The starting design is a 67-residue minibinder that lies against a largely helical patch of ATP synthase subunit delta from Dellaglioa. Nothing here has been assayed: all structures and all effects on binding are model predictions.

Target sequence: MKLDKATVANRYGEAIFEIAEEQGNIVAFSEELEELRQVFLANPQLSDVLVGAQLNLIEKQGLIKVLLKDASPIIANVIQMVFDYGRMGDMVGIIEEFERLCDVKEKVVHATVTTAIKLDDDQLEKLSAKFAERIGANKIVFNNIIDEKIIGGVVIEANNQIFDGSISSKINKVKRLLANQ

Starting binder sequence: MTEEEIARLAEEAREAFAERFGEYPSDEVMRLYLRVMVAYSRARRRGEPSEEELREEAREFLEELER

The binder's second helix makes most of the contact, setting L32, Y33, V36, M37 and Y40 against a hydrophobic surface that includes target V39, L46, L63, V66 and L67. At one end, binder R44 forms salt bridges with target E35 and D70. The third helix runs alongside, reaching from target I58 to K69.

The first variant combines E23->Y, V29->T and Y40->F. Binder E23 has no steady contact, V29 touches target L55, and Y40 lies against target E35, L36, V39 and L67. Predicted binding deteriorates. The model cannot place the variant with confidence, so its contacts are unknown. A polar threonine beside leucine, or the loss of the tyrosine hydroxyl, could be responsible.

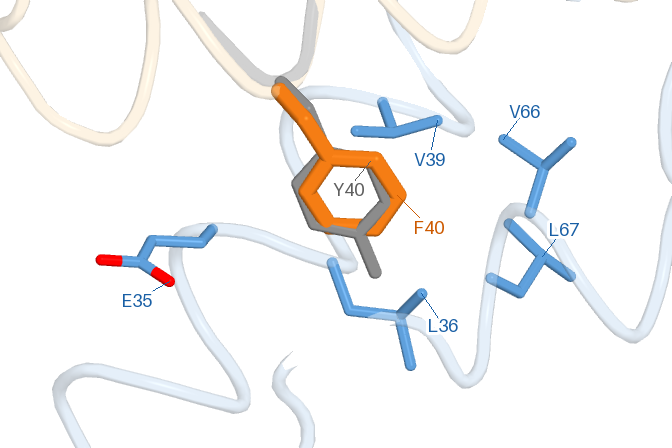
Y40->F beside target E35, L36, V39, V66 and L67, with the old side chain gray, the new one orange and target residues blue. Here and below, any dashes link polar atoms that lie close in one sampled model; a bond that most other predictions lack is treated as absent in the text.

Next, Y40->F comes with A43->L and E57->Q. Besides the Y40 contacts, this involves A43, which touches target E35 and Q38, and E57, which pairs with target K69. The variant loses predicted affinity. No reliable pose emerges. Glutamine cannot keep the salt bridge, but that cost cannot be separated from the other replacements.

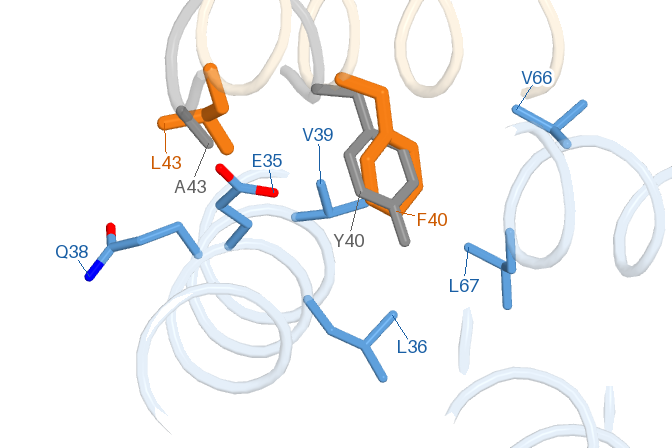
Y40->F and A43->L with target E35, L36, Q38, V39, V66 and L67.

L32->V, A39->T and A43->L all fall in the second helix. L32 reaches target N43, Q45, L46, V49 and L63, A39 touches target V39, and A43 meets target E35 and Q38. This variant is predicted to be a stronger binder, and it becomes the working design. V32 keeps target L46 and L63, while L43 rests against target Q38. T39 retains its neighbor and adds a hydrogen bond to target N43, which binder V36 now also touches. That bond may contribute, since threonine offers both a methyl for packing and a hydroxyl for the amide.

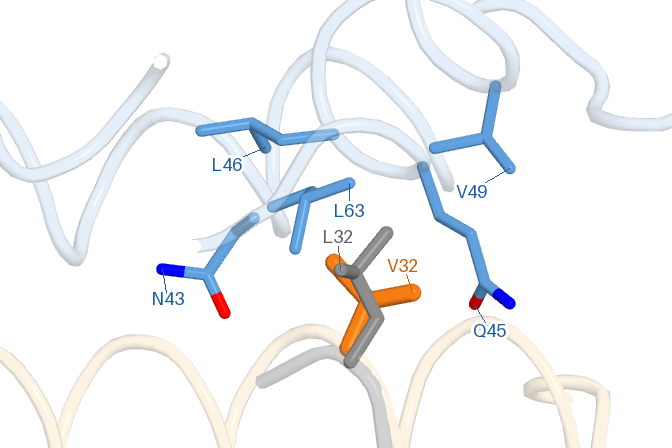
L32->V among target N43, Q45, L46, V49 and L63.

Y33->L and L65->A alter a ring lying against target L63 and V66 and a leucine that grazes target G62. In the model, the variant seems to bind less strongly than the working design. L33 keeps both neighbors, and A65 has no steady contact. Smaller side chains probably bury less surface, even where the neighbors stay the same.

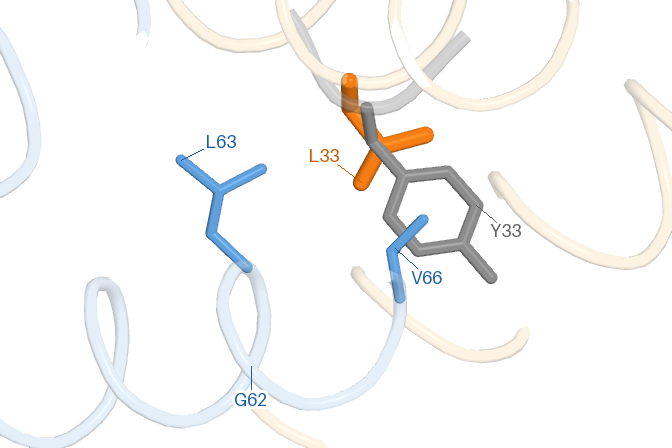
Y33->L near target G62, L63 and V66.

Consider Y24->W, E28->V and V36->N. Y24 touches target E59, E28 touches target V49, and V36 sits among target V39, N43, L46 and V66. The combination is predicted to hurt binding badly. Its placement is uncertain, but asparagine at 36 is a plausible cause, because it brings an amide into mostly hydrophobic surroundings.

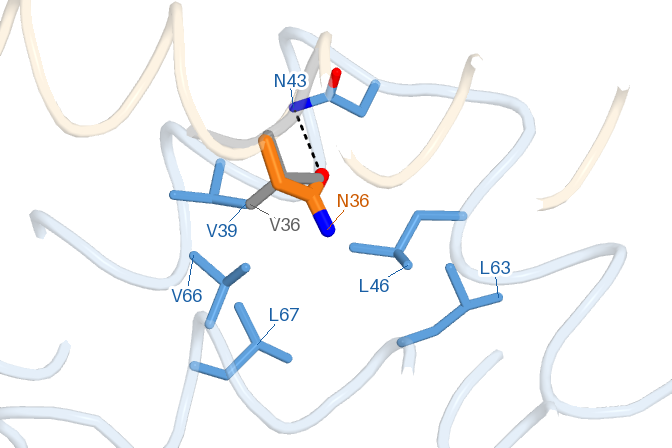
V36->N among target V39, N43, L46, L63, V66 and L67.

E5->Q and E23->Y replace glutamates in the first helix and a loop, neither in steady contact with the target. Predicted binding improves, and both replacements enter the working design. The new residues make no steady contact either, although binder V32 now reaches target V49 and L65 reaches target I58. Local contacts do not explain the gain. The result does suggest that E23->Y was not the problem in the first variant.

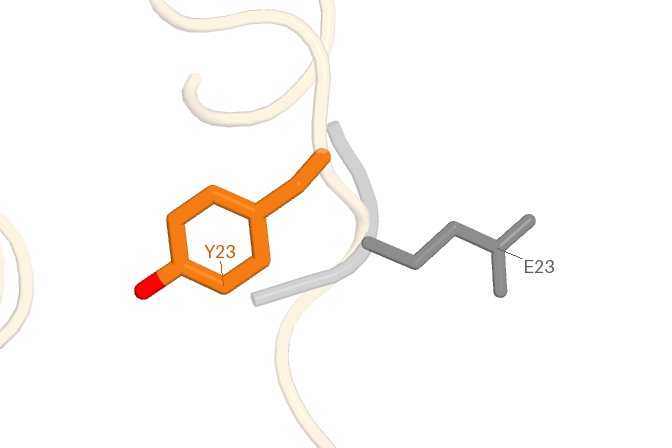
E23->Y, with no target residue close enough to be drawn.

P25->H, E28->L and T39->M come next. P25 skims target E59, E28 touches target V49, and T39 lies against target V39 while hydrogen-bonding to target N43. The variant loses much of its predicted affinity. The model finds no dependable pose. Methionine lacks threonine's hydroxyl and may crowd the site, while removing proline may loosen the loop.

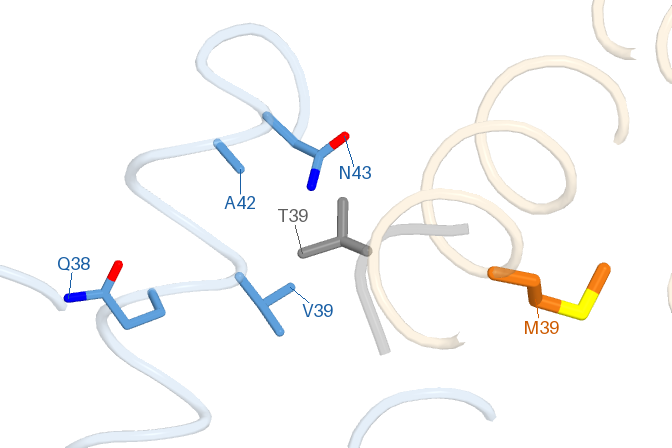
T39->M, laid onto the earlier design's pose, with target Q38, V39, A42 and N43.

With L43->M, E57->R and F61->Q, the old residues are a leucine against target Q38, a glutamate just reaching target K69, and a ring over target G62 and L63. This variant is expected to be a much weaker binder. It has no trustworthy pose, but arginine near a lysine and an amide in place of a hydrophobic ring are both plausible liabilities.

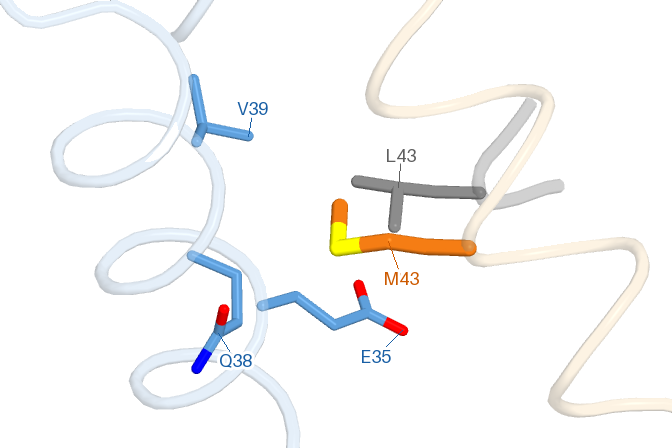
L43->M beside target E35, Q38 and V39.

P25->E, R44->E and E57->R all change charge. P25 lightly contacts target E59, R44 bridges target E35 and D70, and E57 lightly contacts target K69. The modelled variant appears to bind far less strongly than the working design. Each new residue lands near its own charge: E25 by target E59, E44 by target E35 and D70, and R57 by target K69. Binder Y33 and F61 also lose target L63. Repulsion in place of salt bridges is the likely explanation.

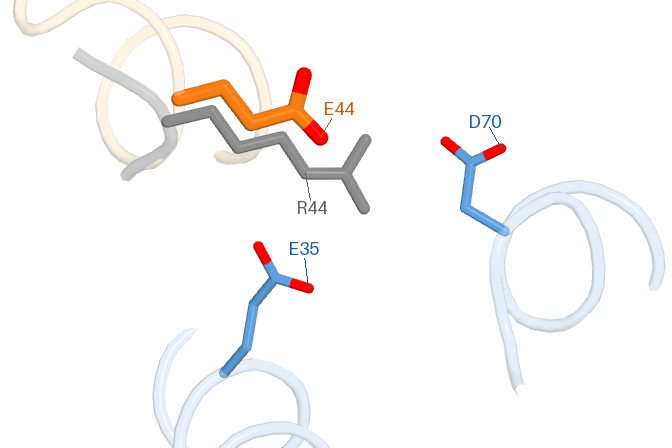
R44->E with target E35 and D70.

Take S26->T, V29->A and T39->R. The backbone of S26 hydrogen-bonds to target E59, V29 touches target L55, E59 and L63, and T39 engages target V39 and N43. Together the replacements are predicted to hurt binding severely. The pose is unresolved. Alanine probably leaves a gap at 29, and arginine, like methionine, may be too long for position 39.

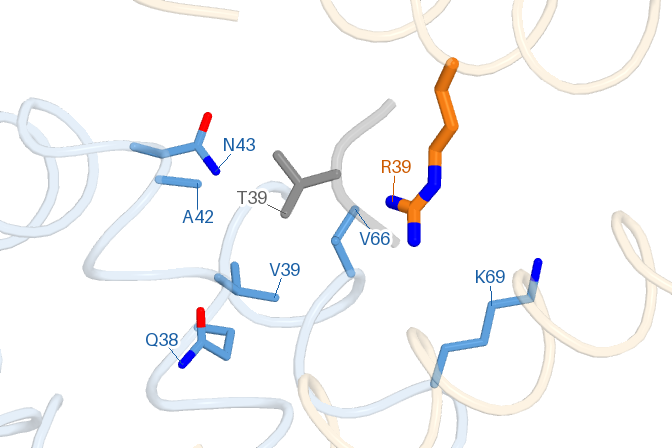
T39->R, laid onto the earlier design's pose, with target Q38, V39, A42, N43, V66 and K69.

V36->A and L65->D replace the valine amid target V39, N43, L46 and V66 and the leucine against target I58. Predicted binding deteriorates sharply. The model cannot settle on a pose. Alanine would underfill the central site, and aspartate would put a charge beside isoleucine. Together with the asparagine variant, this suggests that position 36 needs hydrophobic bulk.

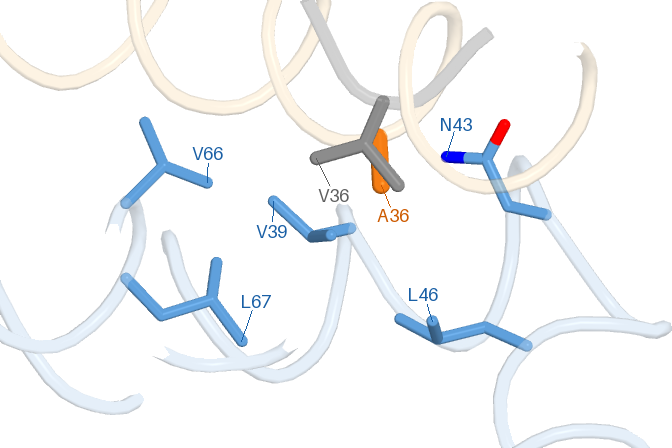
V36->A among target V39, N43, L46, V66 and L67.

L43->M returns with R44->L and F61->L. L43 touches target Q38, R44 pairs with target E35 and D70, and F61 covers target G62 and L63. The variant suffers a large loss of predicted affinity. No convincing pose is found. Leucine at 44 introduces no repulsion, so simply losing the salt bridges may be costly, though the other replacements could share the blame.

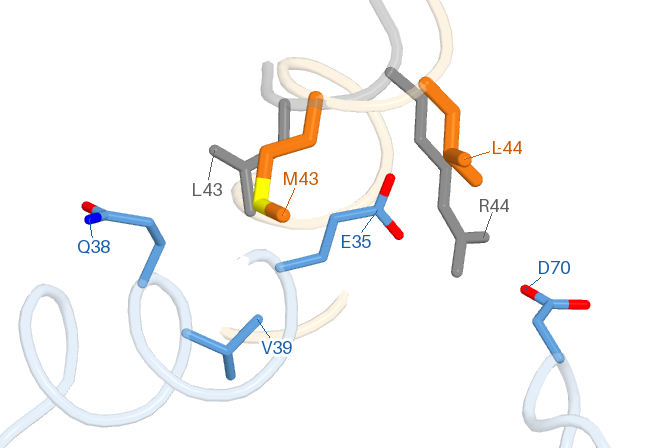
L43->M and R44->L with target E35, Q38, V39 and D70.

Y40->F is now paired with F61->A. Y40 contacts target E35, V39, V66 and L67, and F61 contacts target G62 and L63. This variant is computed to be a far weaker binder. F40 keeps only target E35 and V39, and A61 makes no steady contact. A new salt bridge from binder E60 to target K69 does not compensate, probably because hydrophobic packing thins at both replaced positions.

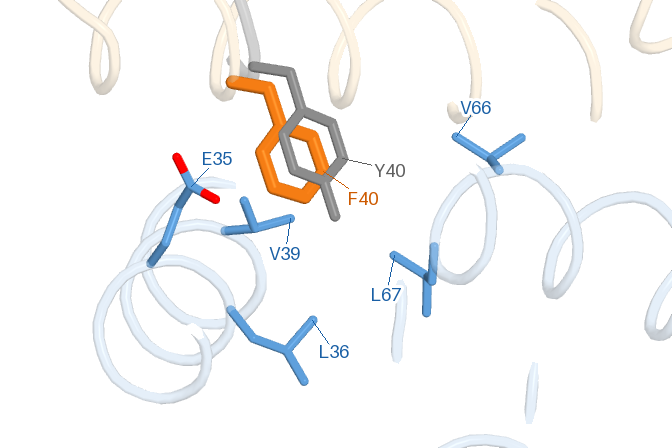
Y40->F with target E35, L36, V39, V66 and L67.

R35->G, F61->P and E64->Y replace an arginine brushing target N43, the ring over target G62 and L63, and a glutamate paired with target K65. The variant seems, by prediction, to bind less strongly than the working design. G35 still brushes target N43, but P61 and Y64 have no steady partners. Binder F21 gains target K65 and V66, while M37 and Y40 lose target V66. Glycine and proline both tend to destabilize helices, which may add to the cost of the lost contacts.

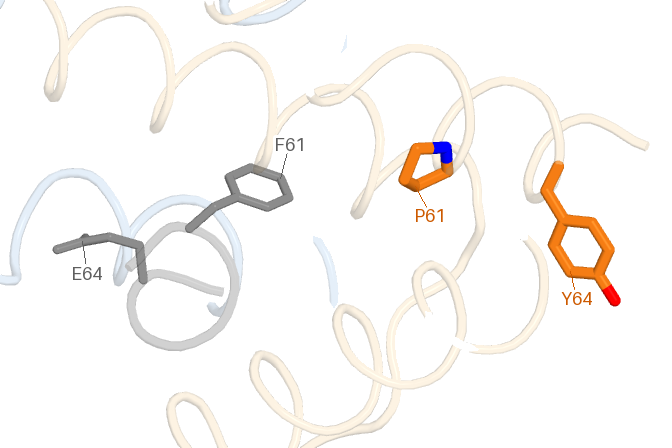
F61->P and E64->Y, with the old binder laid onto the new pose and no target residue close enough to be drawn.

Now consider V29->I, F61->K and L65->G. V29 touches target L55, E59 and L63, F61 touches target G62 and L63, and L65 touches target I58. The set is predicted to hurt binding. I29 contacts target V49 and L55, K61 forms a salt bridge with target D70, and G65 loses contact. Binder R20 also comes near the like charge of target K69. The new bridge apparently cannot offset this and the lost packing.

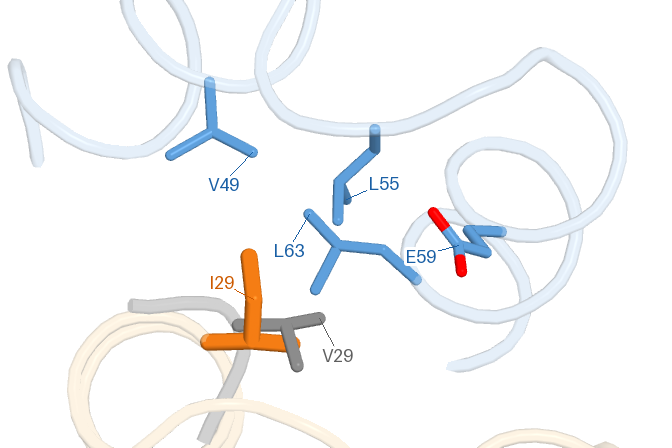
V29->I with target V49, L55, E59 and L63.

L9->I and A58->V, at positions without steady target contact, accompany F61->M, which replaces the ring over target G62 and L63. Predicted binding improves greatly, and all three replacements are kept. I9 and V58 make no steady target contact, and M61 touches only target G62. Elsewhere, binder F21 gains target I58 and Y23 hydrogen-bonds to target N56 and E59, while V32 loses target L46 and V49. Flexible methionine and altered packing within the binder may let the loop settle against the target, but no replacement is tested alone.

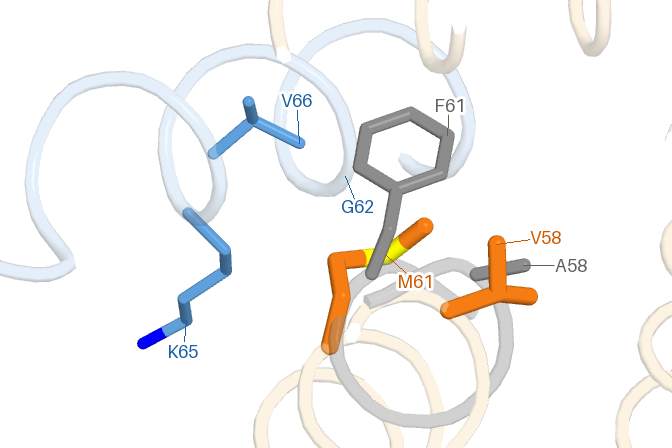
F61->M and A58->V, with the old binder laid onto the new pose, near target G62, K65 and V66.

This is the best design overall, with a confidently modelled interface and far better predicted binding than the start. It carries E5->Q, L9->I, E23->Y, L32->V, A39->T, A43->L, A58->V and F61->M.

Final binder sequence: MTEEQIARIAEEAREAFAERFGYYPSDEVMRVYLRVMVTYSRLRRRGEPSEEELREEVREMLEELER

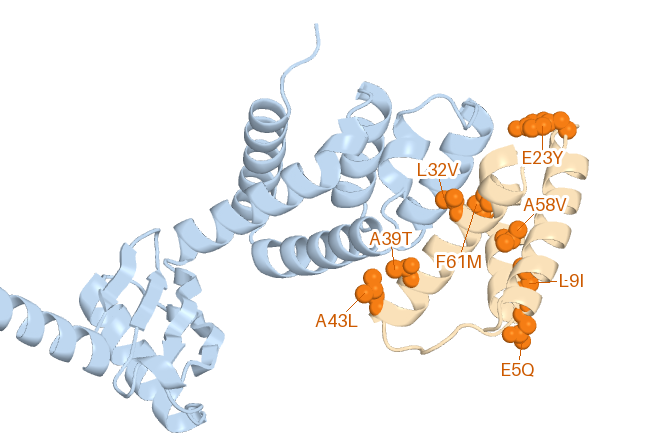
The whole final complex, with the target pale blue, the binder pale orange and side chains that differ from the start as orange spheres.

For this target, the predictions favor a hydrophobic second helix, with valines at binder positions 29, 32 and 36, tyrosines at 33 and 40, and methionine at 37, covering target V39, L46, L55, L63, V66 and L67. Beside it, they favor small, hydroxyl-bearing T39 for target N43, L43 against target Q38, and loop residue Y23 for target N56 and E59. Binder F17, F21 and L65 supply hydrophobic contact with target I58. Over target G62, methionine is the only replacement at 61 found in an improved variant. Charges should be complementary, with binder R44 facing target E35 and D70, and E57 and E60 facing target K69.

Because the replacements come in groups, these individual preferences remain inferences. The predictions argue against like charges at the edges, tiny or polar residues at 36 and 65, long side chains at 39, phenylalanine at 40, and glycine or proline within the contacting helices.